Researcher: The target is ferredoxin from Actinomycetes, possibly one domain of it: MPYVWWQSEYDLQCHAFSLDQTDGSRSFYEAVCEHSVPDERVSRAQAGALCTTCLIKVGTELPDVRWRV

The starting nanobody, numbered sequentially along its chain, is: QVQLQESGGGLVQAGGSLRLSCAASERTFRYFAVGWFRQGPGKEREFAAAISSSGGSTYYADSVKGRFTISRDNDKNTVYLQMNSLKPDDTAVYYCAANLLLVYINPITEDSWSYWGQGTQVTVSS

Computed backbone of the complex, before any changes:
Amino acid sequence: MPYVWWQSEYDLQCHAFSLDQTDGSRSFYEAVCEHSVPDERVSRAQAGALCTTCLIKVGTELPDVRWRV
Amino acid sequence: QVQLQESGGGLVQAGGSLRLSCAASERTFRYFAVGWFRQGPGKEREFAAAISSSGGSTYYADSVKGRFTISRDNDKNTVYLQMNSLKPDDTAVYYCAANLLLVYINPITEDSWSYWGQGTQVTVSS
Repeated sequence: MPYVWWQSEYDLQCHAFSLDQTDGSRSFYEAVCEHSVPDERVSRAQAGALCTTCLIKVGTELPDVRWRV
Repeated sequence: QVQLQESGGGLVQAGGSLRLSCAASERTFRYFAVGWFRQGPGKEREFAAAISSSGGSTYYADSVKGRFTISRDNDKNTVYLQMNSLKPDDTAVYYCAANLLLVYINPITEDSWSYWGQGTQVTVSS
């Protein structure tokens, strides 16, 4: 999955962050909706409402799901 | 906050048909894969059917294949489970479940599904 969904303390919404941002130390992260959050202000758990802008952007980019049993 | 609401459950004679609905009030529901699970008396909850966000890909448990059809109308933010040729063994509480858009999902595992409805009872009398 090319995204992670993390909650921002600034708006208490889960935003989508590209996986390439998660491979090292960063002082801040930028969601696909352009919401910026410092590392100390992000929760790495999917909690709360999902950001609608992030959902639309990710949903228009990803291919249809493939089932893997 | 994805809130799922099942409807359409009830009592039906064996050999009959019933259509369940799973609705959400939010337009973003069209971006979620949706699955149906069921739990019969004294049984563990089991997978029945799943549909991709676009509606272009479906997956069915062997026990319902050919009798149940999952579909969606994204303009109405609703997923349907058409159940035909119902048997007493189909008696269960049916749950709607949803997940974020993922490239790969194991649909039969409950852990793959992030959001769950409250369930609707289907009772098939002989």

Modeller: All structures and binding outcomes here are computed predictions, not experimental measurements.

Researcher: The first step is L100F+V103H, in the binder's CDR3. What happens?

Modeller: Predicted binding is about the same, so neither mutation is kept. L100 rests against target W5, Q46 and L50, while the larger F100 keeps W5 and trades the others for L55 and V58. Position 103 holds its hydrogen bond to target R66, which runs between backbones and so needs no particular side chain.

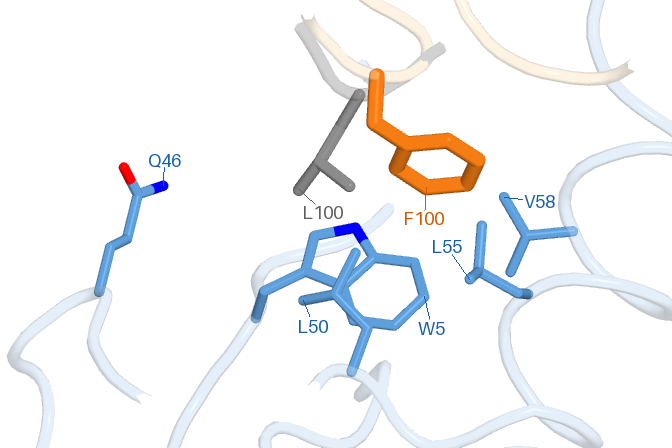
L100F, with the old side chain gray, the new one orange, and target W5, Q46, L50, L55 and V58 blue. Only one of the repeated predictions is pictured each time, with dashes for its possible hydrogen bonds; the description keeps to bonds found in a majority of the models.

Researcher: What about Y31M+L100Q, in CDR1 and CDR3?

Modeller: That is expected to be a weaker binder than the start. Y31 lies against target I56 and G59, but the variant has no reliable placement. Losing the ring, or putting polar glutamine beside target W5 and L50, could be responsible.

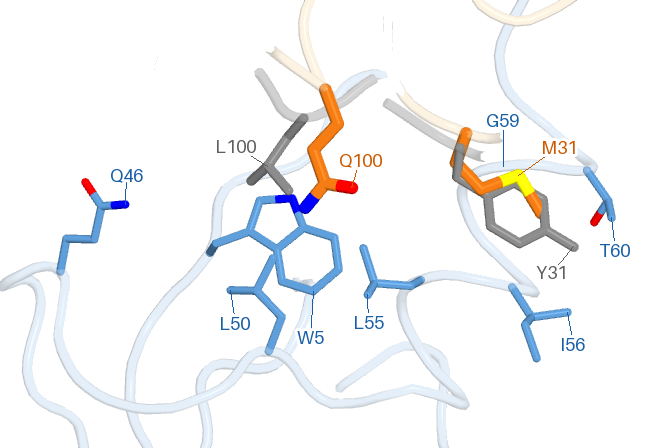
Y31M+L100Q with target W5, Q46, L50, L55, I56, G59 and T60.

Researcher: And G56S, in CDR2?

Modeller: Computed binding hardly moves. G56 only grazes target D64, and serine adds a hydrogen bond to it. Binder S52 and S54 already bond to that aspartate, so another partner may add little.

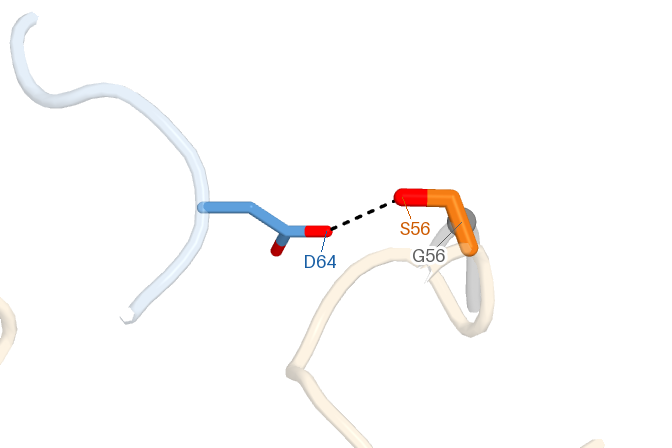
G56S beside target D64.

Researcher: What does Y115F do in CDR3?

Modeller: Predicted affinity stays level. Removing the hydroxyl costs a hydrogen bond to target Q46, but the ring now meets target L50, which may compensate.

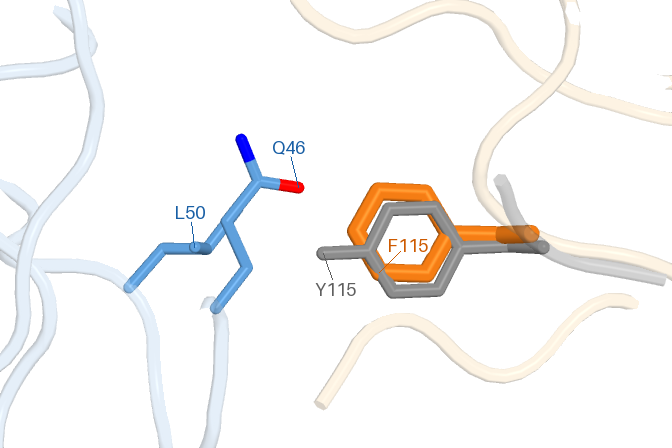
Y115F with target Q46 and L50.

Researcher: How does Y59L+I108V, in CDR2 and CDR3, fare?

Modeller: Computed binding goes down. Y59 covers target W67 and V69, whereas leucine reaches only W67. The shortened residue 108 loses V69 too, as does binder N106. Uncovering that hydrophobic end of the target probably hurts, though the mutations' shares can't be separated.

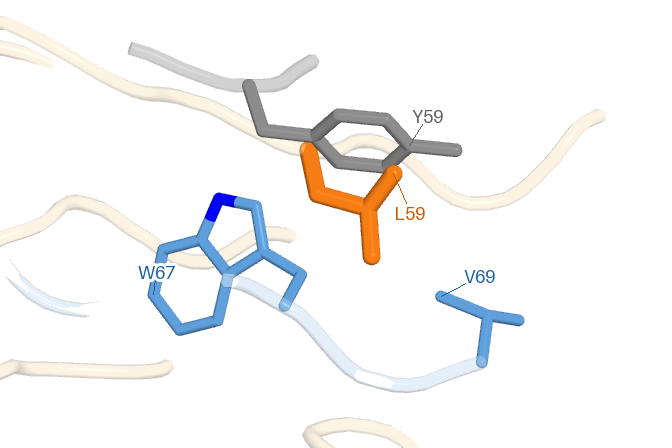
Y59L with target W67 and V69.

Researcher: What about P107W, in CDR3?

Modeller: Predicted binding is much weaker. P107 nestles against target W67 and V69, and with tryptophan no dependable bound arrangement emerges. The big ring may not fit, or the loop may need proline's rigidity.

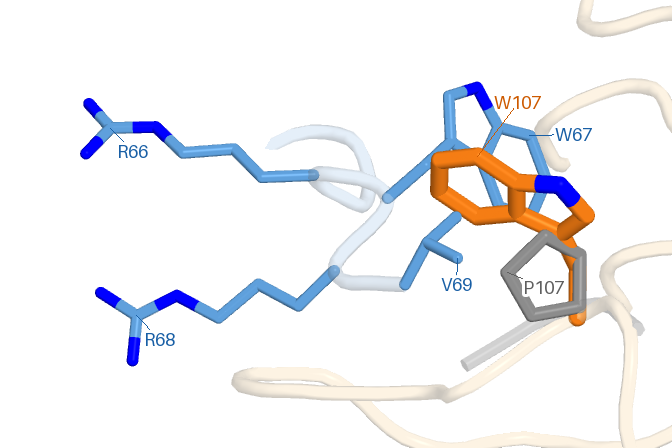
P107W laid onto the earlier design's pose, with target R66, W67, R68 and V69.

Researcher: And P107I at the same position?

Modeller: Predicted affinity decreases sharply, and the placement is again uncertain. Isoleucine is hydrophobic and smaller than tryptophan, yet it doesn't substitute either. That suggests proline's compact shape or backbone constraint matters beside target W67 and V69.

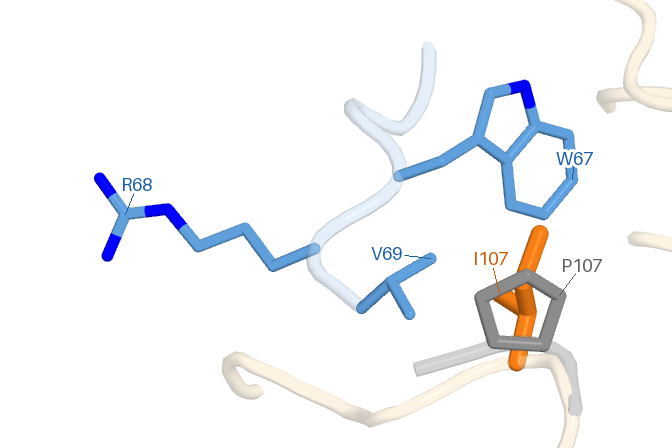
P107I laid onto the earlier design's pose, with target W67, R68 and V69.

Researcher: What comes of T28N, in CDR1?

Modeller: It is expected to be a stronger binder, and replaces the start as the best design so far. T28 touches T52 and L55 on the target's helix. N28 keeps only L55, but binder V2, E26 and Y31 gain contacts with target L50, L55 and T60, respectively. Asparagine may let the loop settle better than branched threonine does.

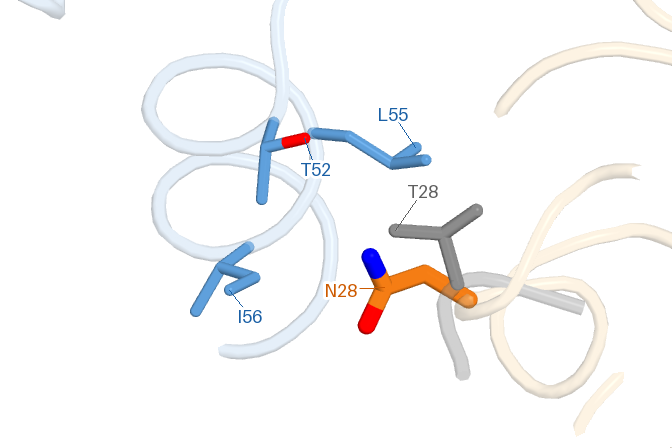
T28N with target T52, L55 and I56.

Researcher: With N28 in place, what does A33V do in CDR1?

Modeller: Predicted binding is essentially unchanged, so alanine stays. Valine presses against target V65 and W67, which alanine scarcely reaches. The contacts don't explain why the closer fit brings no benefit.

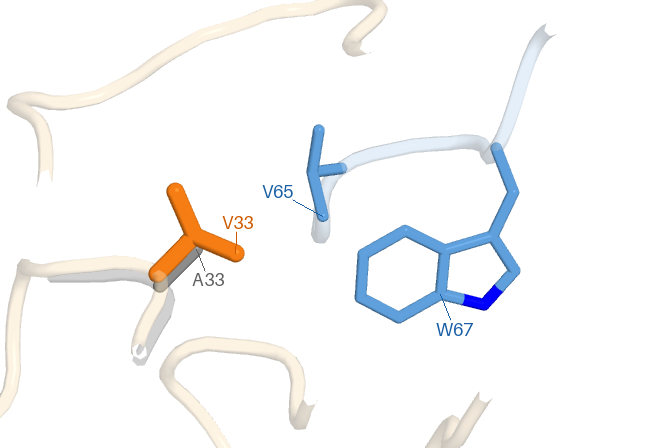
A33V with target V65 and W67.

Researcher: And Y104R+Y115D, both in CDR3?

Modeller: Computed binding goes down steeply. Y104 lies along target R66 and R68, and Y115 hydrogen-bonds to target Q46, while the variant can't be placed with confidence. Arginine at 104 could repel the target's arginines, but swapping the ring at 115 for a short acid may also contribute.

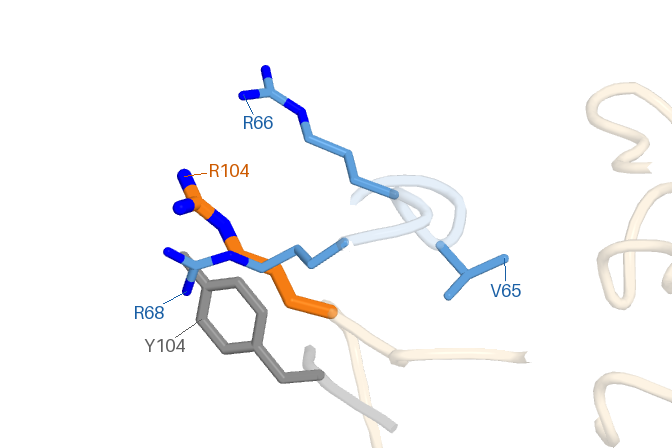
Y104R with target V65, R66 and R68.

Researcher: What about L101Y+N106T, in the same loop?

Modeller: Predicted affinity decreases. L101 sits on the target's helix at L55, V58 and G59. Tyrosine instead lies along target L62 through V65, bonding to the backbone of P63. Meanwhile T106 only brushes target R68, where N106 contacts both R68 and V69. Either loss could outweigh the new bond.

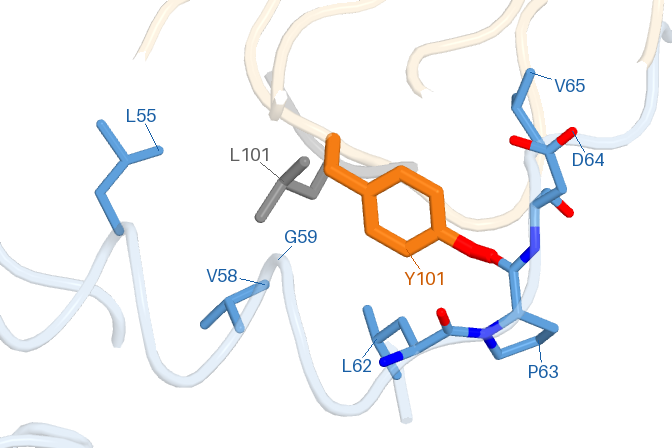
L101Y with target L55, V58, G59 and L62 through V65.

Researcher: How does S53K+L102S, in CDR2 and CDR3, turn out?

Modeller: Predicted binding is much stronger, making this the best design so far. S53 hydrogen-bonds to target D64. The longer lysine lies against D64 and bonds to the backbone of target G59 and L62. Its positive charge plausibly suits both the acid and the carbonyls at the helix's end. Residue 102 hardly touches target V65 before or after, so lysine looks the likelier cause, but this step doesn't isolate it.

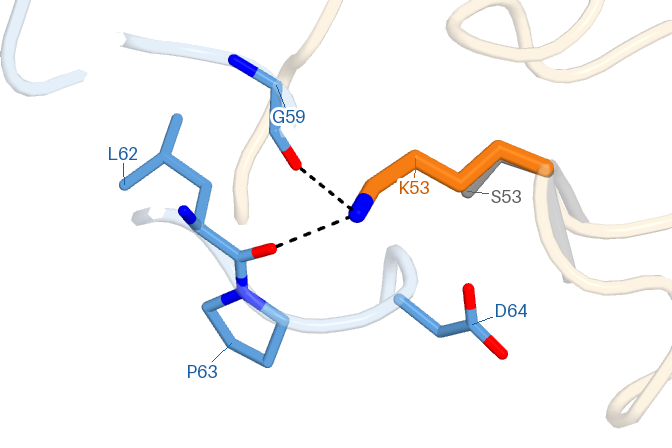
S53K with target G59, L62, P63 and D64.

Researcher: Building on that design, what does L101K do in CDR3?

Modeller: It is expected to be a far weaker binder. Leucine here fits against target W5, V58 and G59, while lysine merely skims target Y3, W5 and Q46. Binder L100 also shifts from target L50 to L55. This largely nonpolar patch probably accommodates a charge poorly.

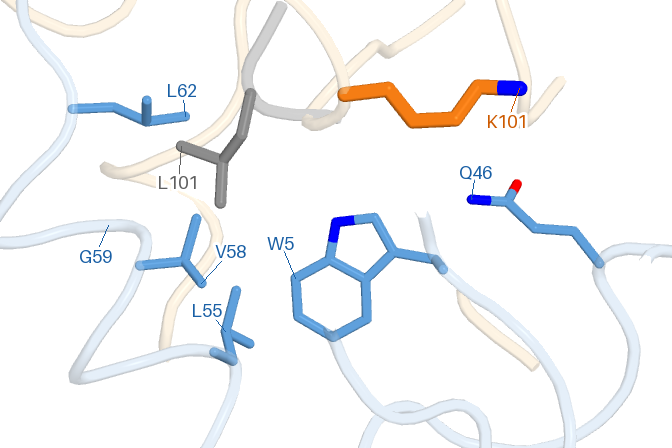
L101K with target W5, Q46, L55, V58, G59 and L62.

Researcher: And I51M, in CDR2?

Modeller: Computed binding holds steady, and the mutation isn't kept. Both side chains make only glancing contact with target W67, so there seems little at stake.

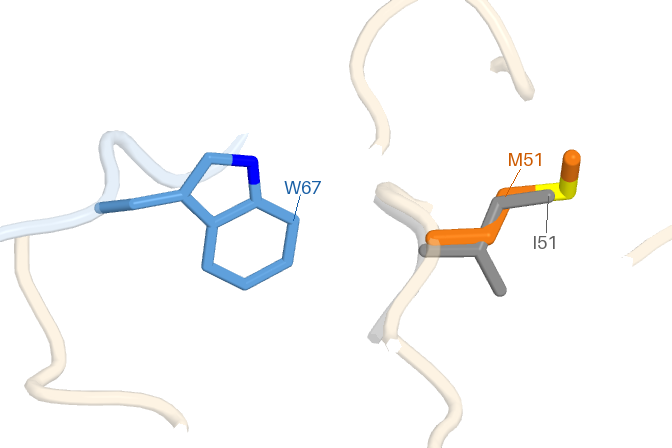
I51M near target W67.

Researcher: What happens with I105F+S114A, in CDR3?

Modeller: Predicted affinity decreases greatly, and the contacts don't show why. Like isoleucine, F105 meets target V65 and W67 and keeps backbone hydrogen bonds to target R66 and R68. Residue 114 stays at the fringe of target Q46. Strain from the bulkier ring is only a guess.

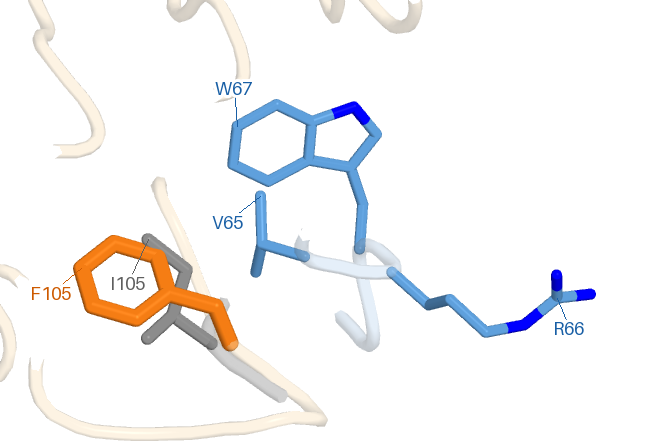
I105F with target V65, R66 and W67.

Researcher: What about K53S+Y104L, in CDR2 and CDR3?

Modeller: Predicted binding is far weaker. Serine regains its hydrogen bonds to target D64 but gives up lysine's bonds to target G59 and L62. L104 still touches target R66 and R68, though without an aromatic face for their positive charges. This fits a role for K53, but either mutation could account for the drop.

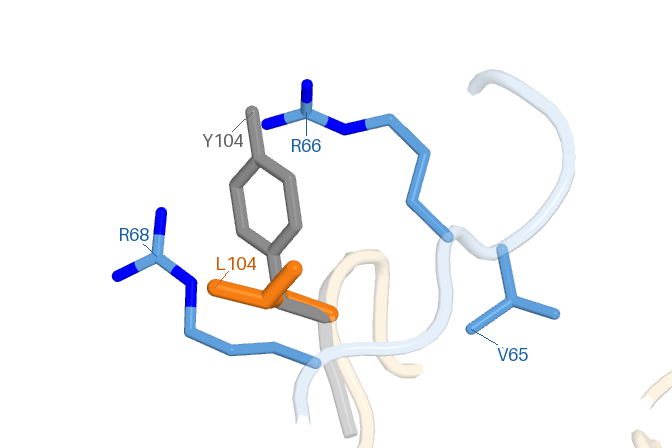
Y104L with target V65, R66 and R68.

Researcher: And E26S+A50M, in CDR1 and CDR2?

Modeller: Computed binding goes down a long way. S26 loses glutamate's contact with target L55, and binder V2 leaves target L50. M50 touches target W67 as alanine does, but binder S57 loses its hydrogen bond to W67, and binder N106 slips off target R68. Methionine may crowd that area, serine may loosen the helix contact, or both.

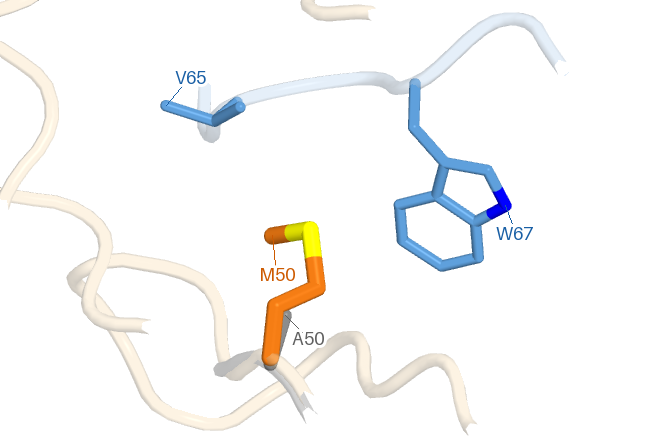
A50M with target V65 and W67.

Researcher: Which design is best overall?

Modeller: The one carrying T28N+S53K+L102S, which is expected to be a much stronger binder than the start: QVQLQESGGGLVQAGGSLRLSCAASERNFRYFAVGWFRQGPGKEREFAAAISKSGGSTYYADSVKGRFTISRDNDKNTVYLQMNSLKPDDTAVYYCAANLLSVYINPITEDSWSYWGQGTQVTVSS

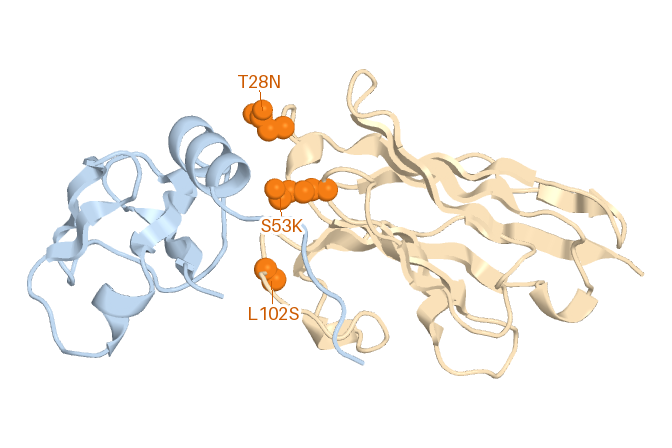
The whole final complex, with the target pale blue, the binder pale orange, and the T28N+S53K+L102S side chains as orange spheres.

Researcher: What does this target want from a binder?

Modeller: The predictions favor a CDR3 that pairs its backbone with target R66 and R68 through binder positions 103 and 105. Around target V65, W67 and V69, they favor proline at 107, and the best design keeps small A50, aromatic Y59 and aliphatic I105, with Y104 against the arginines.

On the target's helix and nearby W5 and L50, they favor hydrophobic side chains at binder positions 100 and 101, especially leucine at 101, together with N28 in a CDR1 that retains E26, Y31 and F32. Near target D64, they favor hydrogen-bond donors at binder 52 and 54 and lysine at 53, whose gain is seen only alongside S102.

They argue against replacing P107 or putting lysine at 101. Less certainly, because those mutations come in pairs, they also disfavor extra bulk at 50 or 105 and removing the rings at 31, 59 or 104. Extra contacts alone, as at 33 and 56, need not improve predicted binding.